A tryptophan on a β-strand, flanked by a second tryptophan and lying near a cluster of aspartates, marks this site on a DUF2283 domain-containing protein from Streptomyces. Several arginines border the same surface. A 79-residue helical minibinder was modelled against it and altered in steps, each variant being compared with the current lead, the best design up to that point. All structures were predicted, and every verdict on binding rests on a computed assessment of the interface, not on measurement.

Target sequence: MSMIKPIEVDWQQETGRLHIRYEHPDGRHTRTPAHRESVPARAVLDLDEDGRLLDADIKGLTPTVVRRLAPYSCSSVTENSGPGISLDADAAWLWLHLRKGPRDRQLRGDAHVLLDFRDGLLAEVTLTLHEARGRTAEMSG

Starting binder: SKEELIAQADEAYRKLNVQYDEDETLQDILDDFYKAFEKRNFEAMEEAIEEFEENAEDMPEHAKKDVKKIKELLAILLQ

Co-folded model of the target and the binder:
Amino acid sequence: MSMIKPIEVDWQQETGRLHIRYEHPDGRHTRTPAHRESVPARAVLDLDEDGRLLDADIKGLTPTVVRRLAPYSCSSVTENSGPGISLDADAAWLWLHLRKGPRDRQLRGDAHVLLDFRDGLLAEVTLTLHEARGRTAEMSG
Amino acid sequence: SKEELIAQADEAYRKLNVQYDEDETLQDILDDFYKAFEKRNFEAMEEAIEEFEENAEDMPEHAKKDVKKIKELLAILLQ
């Protein structure tokens, strides 16, 4: 299975809306979406000092969504070497790695997540973070 | 490989971080862990994960596995 990489990442801090579109391995857009899932979740978004999104961690996915994300259940160093998608089914946790860089702060909270699957692979993610709460990474003591 | 172990520790940290995103005490501890991680200070990471374990209650099984994984990885990295 070819890795699908993001070709479009749009983060709108004022609305808390994230949109990601992934490149299809065949380079062809499907004309009909295969399936869309809409779920409430919890999310943590890592941002750099320029406000660019580095990662999204999404938890609380339903069993149906977790099953559809099964192709991403590989634990491999490749997921940490560049943009990627990783699932831990036991934790119901989806990691979207979007950009490398030092973390400046996190936004966290309840989210509504739309996952579009084409040909059994994640094609688009739309996430709306409700009432985002910021947390600056800081040292205790 | 050392890079692989570091990547696995990062993954486990992220799962704990989102699992406990509403616990400010645990978030402070995880921030210390992450700062140590950025500096590859494995001793400080070990201290932070032990403090996390002392403060985390009612951990689900997958979170316990993440803590155990981090501790195992750090034991190797500190050798």
């Amino acid at each position: 299975m070819s890795m699908i990489k993001p070709i479009e990442v749009d983060w709108q801090q004022e609305t808390g809306r994230l949109h990601i579109r992934y490149e299809h391995p065949d380079g062809r857009h499907t004309r009909t979406p295969a399936h869309r899932e809409s779920v409430p979740a919890r999310a943590v978004l890592d941002l750099d000092e320029d406000g660019r999104l580095l990662d999204a961690d999404i938890k609380g996915l339903t069993p149906t969504v977790v099953r559809r994300l099964a192709p991403y259940s590989c634990s491999s160093v490749t997921e940490n070497s560049g943009p990627g998608i990783s699932l831990d089914a036991d934790a119901a946790w989806l990691w979207l790695h979007l950009r490398k860089g030092p973390r400046d702060r996190q936004l966290r909270g309840d989210a509504h997540v739309l996952l579009d699957f084409r040909d059994g692979l994640l094609a688009e993610v739309t996430l709306t973070l409700h009432e985002a709460r910021g947390r600056t990474a800081e040292m205790s003591g | 490989s050392k890079e692989e172990l570091i990547a696995q520790a990062d993954e486990a940290y992220r799962k704990l971080n989102v699992q406990y995103d509403e616990d400010e005490t645990l978030q402070d501890i995880l921030d210390d862990f992450y700062k140590a991680f950025e500096k590859r200070n494995f001793e400080a990471m070990e201290e932070a994960i032990e403090e996390f374990e002392e403060n985390a209650e009612d951990m689900p099984e997958h979170a316990k596995k993440d803590v155990k994984k981090i501790k195992e990885l750090l034991a190797i990295l500190l050798q």

## Step 1: Y13K/R14N

Y13K/R14N underperformed the starting design in silico by a wide margin. In helix 1 of the binder, Arg14 had formed salt bridges with the target's Asp46, Asp55 and Asp57 and packed against its Asp55 and Trp95, while Tyr13 had hydrogen-bonded to target Arg103. The variant could not be placed reliably. A short, neutral asparagine cannot balance clustered carboxylates, which makes the loss of Arg14 a plausible cause, although the replacements were not separated.

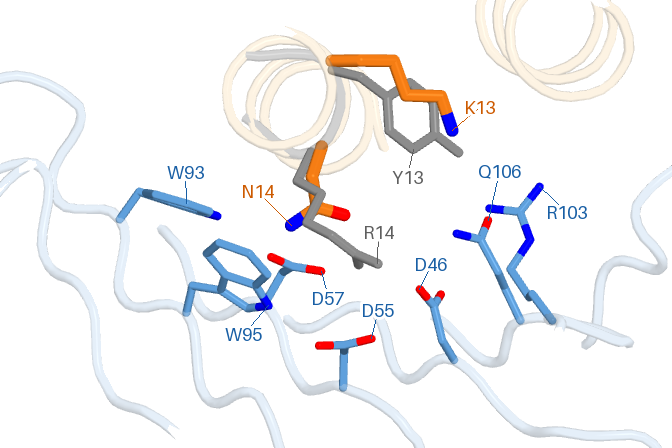
R14N and Y13K are overlaid on the earlier pose near target Asp46, Asp55, Asp57 and Arg103, with old side chains gray, new ones orange and target residues blue. Here and below, any dashes link polar atoms that lie close in one sampled model; only those that persist from model to model count as bonds in the text.

## Step 2: D28Y/D31G/H62R

With D28Y/D31G/H62R, the binder underperformed in silico. Asp28 and Asp31, in helix 2, had both paired with target Arg135; tyrosine made no lasting contact and glycine only grazed it. In helix 4, Arg62 traded the histidine's packing on target Asp90 and Ala91 for a salt bridge to Asp88. The binder shifted, and its Arg14 lost target Asp57. The new ion pair apparently did not offset these losses.

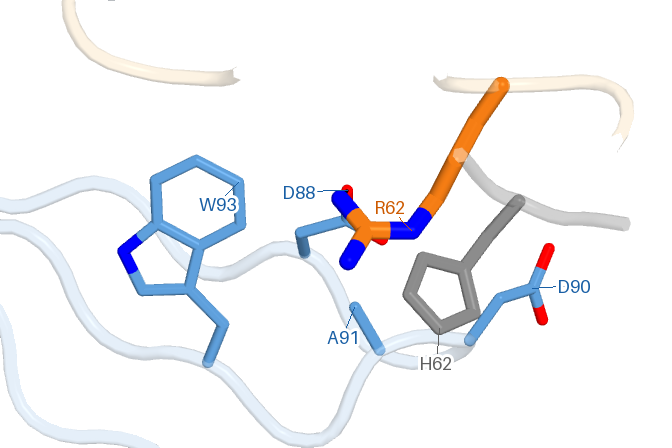
H62R is shown with target Asp88, Asp90, Ala91 and Trp93.

## Step 3: N17S/D21S

The computed result for N17S/D21S fell short of the current lead. Ser17 preserved the hydrogen bond from helix 1 to target Gln106. In the following loop, Ser21 kept a backbone hydrogen bond to target Arg108 but lacked the charge to pair with Arg42. The pose moved, separating binder Arg14 from target Asp55, so the cost may have extended beyond the replaced residues.

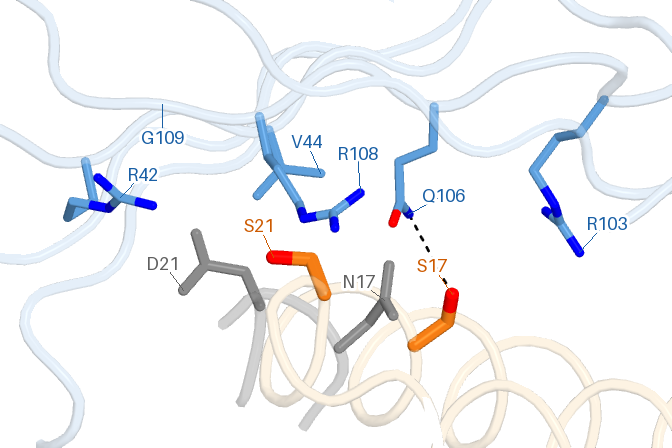
D21S and N17S appear beside target Arg42, Gln106 and Arg108.

## Step 4: Y13K/E24I/D28N

Y13K/E24I/D28N underperformed in the model. Tyr13 had bonded to target Arg103, Glu24 in helix 2 had paired with target Arg108 and Arg135, and Asp28 had also engaged Arg135. None of their replacements held a stable contact, and the binder shifted. Removing acids that face arginines probably weakened the predicted interface, though Lys13 may have contributed.

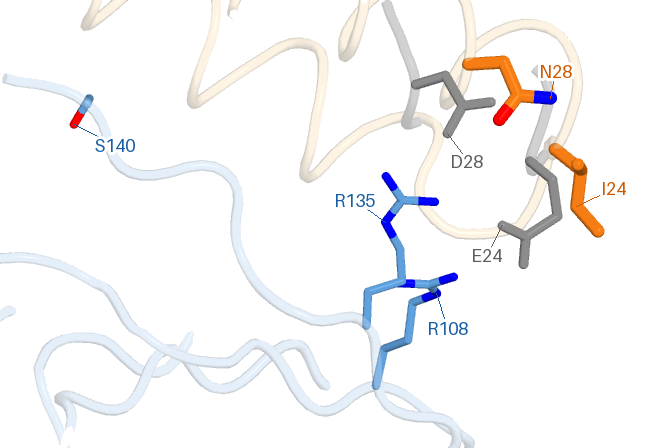
E24I and D28N are drawn with target Arg108 and Arg135.

## Step 5: K15E/E24D/K35I

In silico, the current lead outperformed K15E/E24D/K35I. Lys15 in helix 1 had packed on target Trp93 and formed a salt bridge with Asp88. Glutamate still touched that ring, and also Val77, but its charge ruled out the bridge. The shorter Asp24 lost the target's Arg108 and Arg135, merely brushing Arg133, while Ile35 in helix 2 packed on target Met139 as lysine had. The lost ion pairs and a shifted pose offer the likeliest explanation.

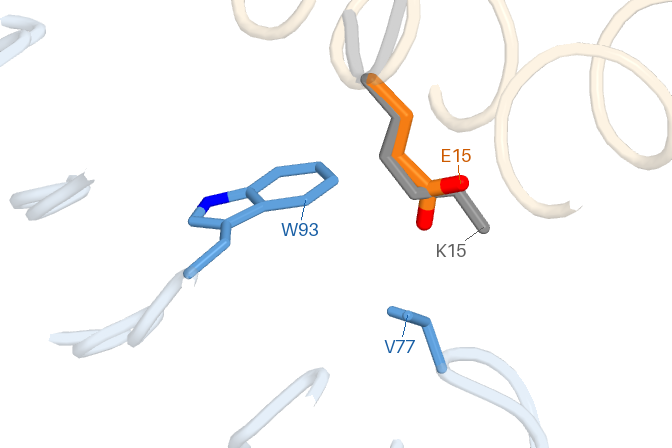
K15E is shown near target Val77 and Trp93, with the old binder laid onto the new pose.

## Step 6: E11I/Y34K

E11I/Y34K outperformed the starting design in silico and became the current lead. Glu11 in helix 1 had rested on target Trp93, whereas isoleucine packed on both Trp93 and Trp95. A branched hydrocarbon suits these rings because it covers them without burying a charge. In helix 2, Lys34 lay against target Ala137 instead of Arg103, which now paired with binder Asp10 and lost its hydrogen bond to binder Tyr13. This step alone could not apportion the gain.

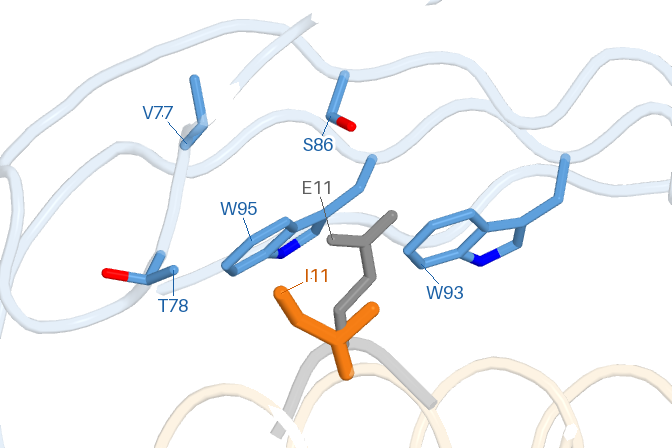
E11I is pictured with target Val77, Trp93 and Trp95.

## Step 7: K34Y

The reversal K34Y performed about as well as the current lead in silico, so Lys34 stayed. Tyrosine left target Ala137 to pack on Arg103 again, and that arginine switched from binder Asp10 back to Tyr13. Because this variant differed from the start only by E11I, it pointed to isoleucine as the source of the preceding gain.

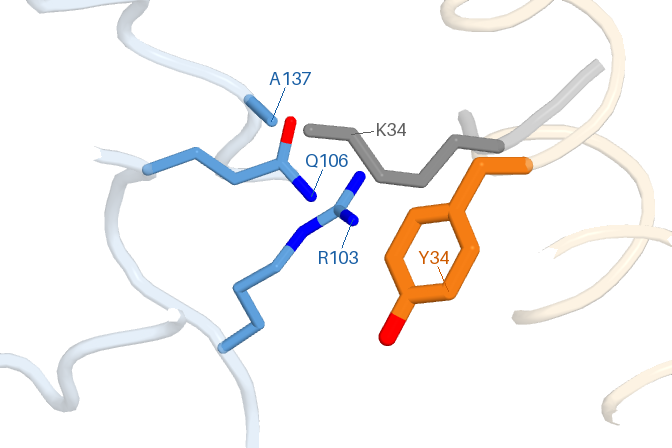
K34Y is shown among target Arg103, Gln106 and Ala137.

## Step 8: E38W

E38W underperformed in silico. Glu38 in helix 2 had only skimmed the target's Arg103, Ala137, Glu138 and Met139, while tryptophan packed on Pro102 and Met139. The added packing does not explain the decline, though an acid near Arg103 may have been more useful than a large ring.

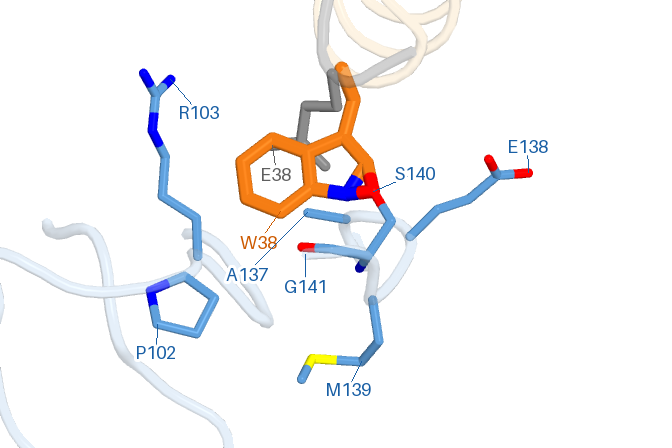
E38W appears with target Pro102, Arg103 and Met139.

## Step 9: F37Y

By computation, F37Y outperformed the current lead and took its place. Phe37 in helix 2 had made no consistent contact with the target. Tyrosine both hydrogen-bonded to and packed against Glu79 in a target loop. The residues differ only by a hydroxyl, which presumably gave the ring a donor able to reach the carboxylate.

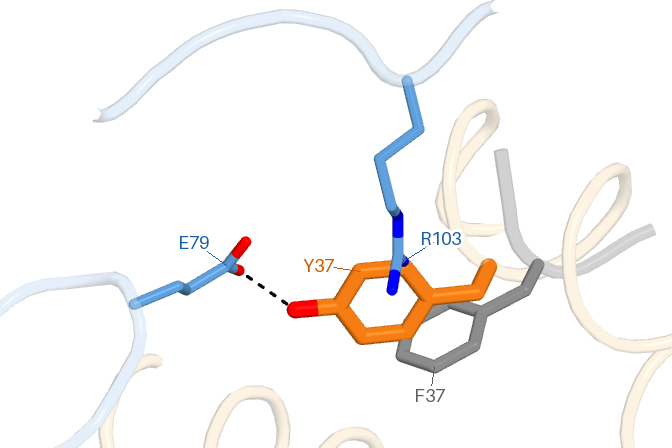
F37Y is drawn beside target Glu79 and Arg103.

## Step 10: I11Y/K34D/R40K

A large drop in computed performance followed I11Y/K34D/R40K. Where Ile11 had packed on target Trp93, tyrosine touched Val77, Trp93 and Trp95 and hydrogen-bonded to Ser86. Asp34 formed a salt bridge with target Arg103, against which lysine had packed in the current lead. In a binder loop, Lys40 lost the arginine's faint contact with target Glu79. These mostly richer contacts do not account for the result; the bulkier Tyr11 may have fitted poorly, but it was not tested alone.

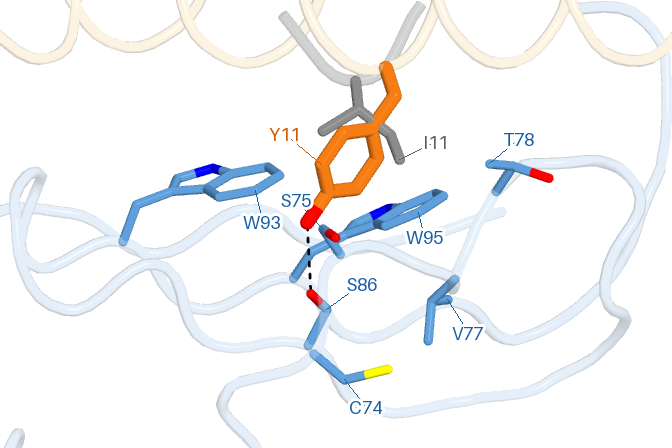
I11Y is shown with target Val77, Ser86, Trp93 and Trp95.

## Step 11: D21N

On its own, D21N underperformed in silico. Asparagine packed on the target's Arg42 and Arg108 and hydrogen-bonded to the backbone of its Ala43 and Gly109, but gave up the aspartate's salt bridge with Arg42. As the side chains are similar in size, charge seems to have mattered more than the added neutral contacts, in keeping with the serine variant of step 3.

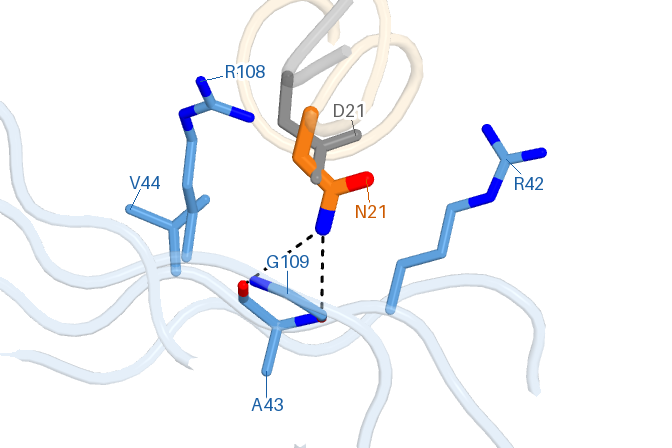
D21N is pictured among target Arg42, Ala43, Arg108 and Gly109.

## Step 12: I6V/D10N/K34Y

I6V/D10N/K34Y outperformed the current lead in silico, and all three replacements were carried forward. Position 6 in helix 1 had no persistent target contact before or after. Asp10 had paired with target Arg103 but also sat near the like charge of Glu79; neutral Asn10 packed on Glu79 instead. Tyr34 packed on Arg103 as lysine had, and binder Tyr13 regained its hydrogen bond there. Relief of repulsion is a reasonable interpretation, since K34Y had earlier made little difference, but D10N was not isolated.

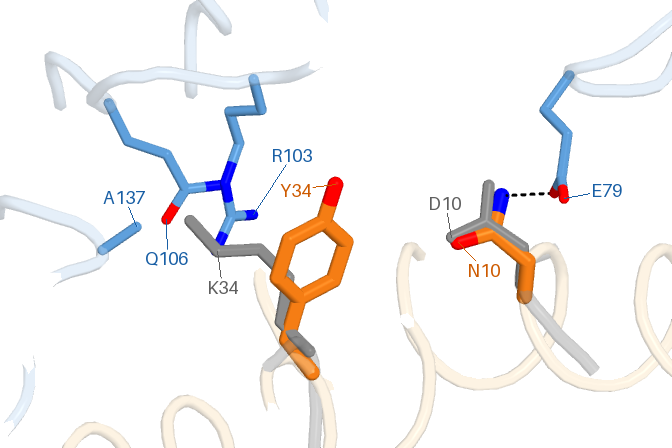
D10N and K34Y appear with target Glu79, Arg103 and Ala137.

## Step 13: H62M

H62M underperformed severely in the model. Methionine packed on target Asp90 and Ala91 just as histidine had, so the local contacts leave the size of the decline unexplained. Elsewhere, binder Tyr37 stopped packing on target Glu79. The compact, polar imidazole may suit this spot better than a long, flexible side chain.

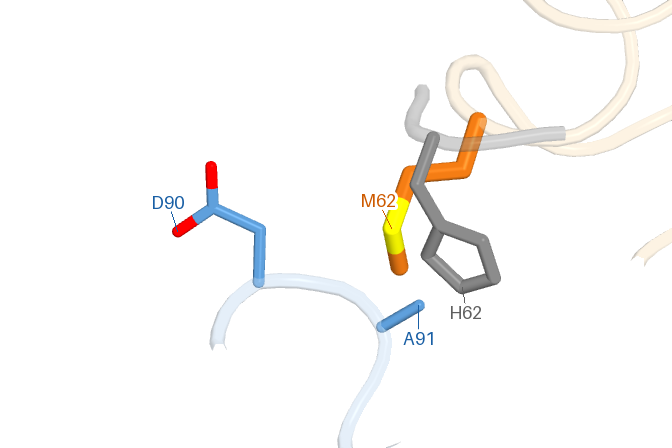
H62M is shown against target Asp90 and Ala91.

## Step 14: A7R

The current lead far outperformed A7R in silico. Ala7 in helix 1 had packed on Thr78 in a target loop, whereas arginine lost that contact and scarcely reached Asn80. Packing also disappeared between binder Arg14 and target Asp57, and between binder Tyr37 and target Glu79. A long, charged side chain probably disturbed a close fit.

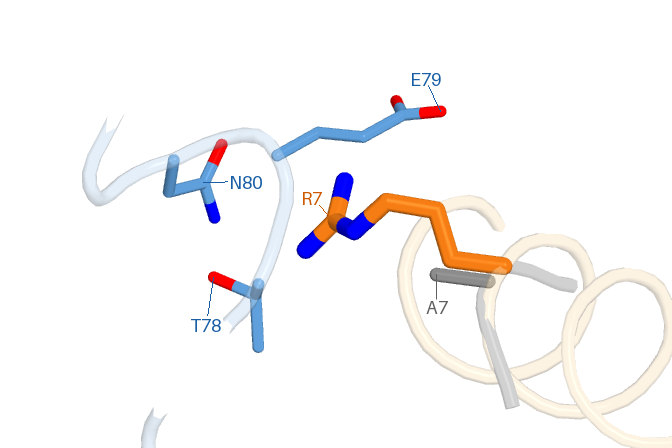
A7R is drawn near target Thr78, Glu79 and Asn80.

## Step 15: A7V/Q27N/D31W

A7V/Q27N/D31W underperformed in silico. Val7 retained the packing on target Thr78. In helix 2, Asn27 kept the glutamine's hydrogen bond to target Arg108 and bonded to Arg135 rather than packing on it. Trp31 lay across the target's Gln106, Arg135 and Ala137, but the salt bridges to Arg135 from both Asp31 and Glu24 were gone. As in step 2, losing acidic partners for this arginine may have been costly.

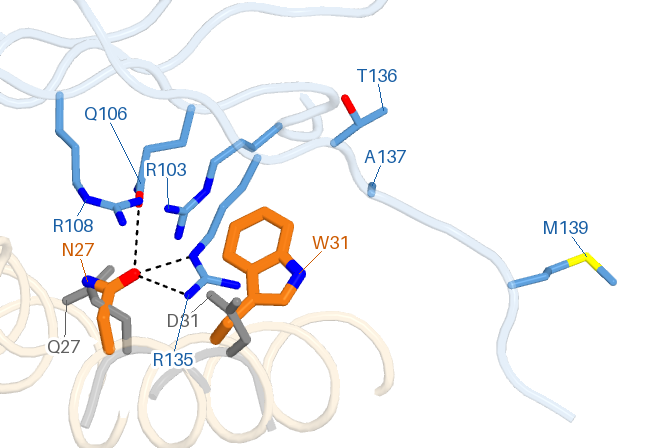
D31W and Q27N are shown with target Gln106, Arg108, Arg135 and Ala137.

## Step 16: R40K

R40K left computed performance essentially unchanged and was not kept. Arg40 had only grazed target Glu79, and lysine made no regular contact. This tolerance suggested that the decline in step 10 came from I11Y, K34D or both.

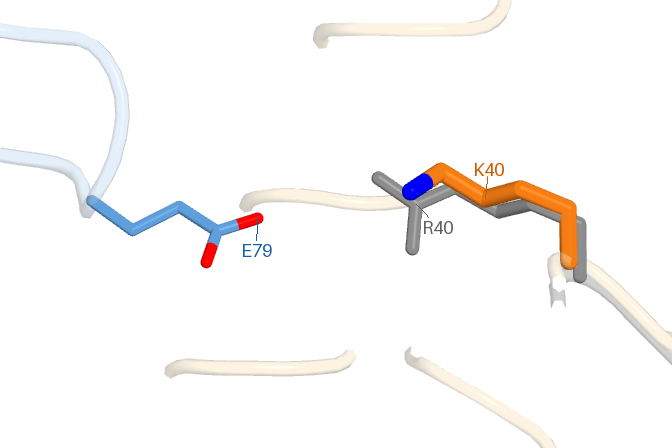
R40K appears beside target Glu79.

## What the target asks of a binder

The best design emerged in step 12 and far outperformed the start in silico, with a confidently predicted interface. It carried I6V/D10N/E11I/F37Y, position 34 having returned to tyrosine.

Final binder: SKEELVAQANIAYRKLNVQYDEDETLQDILDDFYKAYEKRNFEAMEEAIEEFEENAEDMPEHAKKDVKKIKELLAILLQ

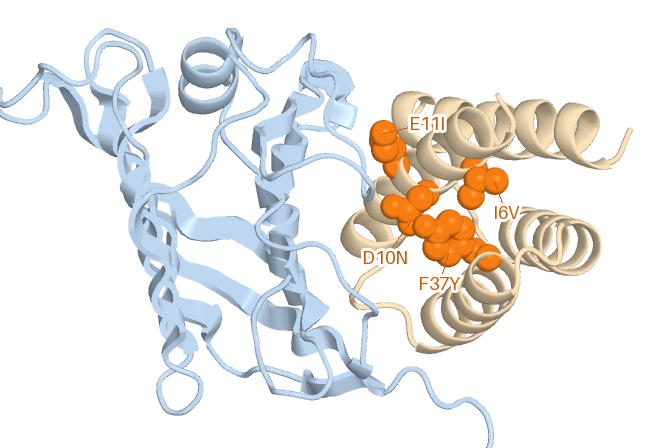
The final complex is shown with the target pale blue, the binder pale orange and side chains that differ from the start as orange spheres.

The predictions favor a first helix that presents Arg14 to the target's Asp46, Asp55 and Asp57, Lys15 to its Asp88, and an aliphatic Ile11 to its Trp93 and Trp95. Binder Val18 adds packing on target Val44, Asp57 and Lys59. Along the target's Thr78 and Glu79, they favor a small residue at binder position 7, a tyrosine hydroxyl at 37 and, less certainly, a neutral amide at 10. Histidine is preferred at binder position 62, against target Asp90 and Ala91.

The target's arginines appear to call for acids: binder Asp21 and Glu22 for Arg42, and binder Glu24, Asp28 and Asp31 for Arg135, although only Asp21 was replaced on its own. Binder positions 34 and 40 tolerated the single swaps tried. The models argue against removing these ion pairs, placing arginine at 7 or methionine at 62, and introducing large aromatics at 11, 31 or 38, with only the last of those aromatics tested alone. Additional contacts repeatedly failed to improve predicted binding, so they are a poor guide unless charge and fit are preserved.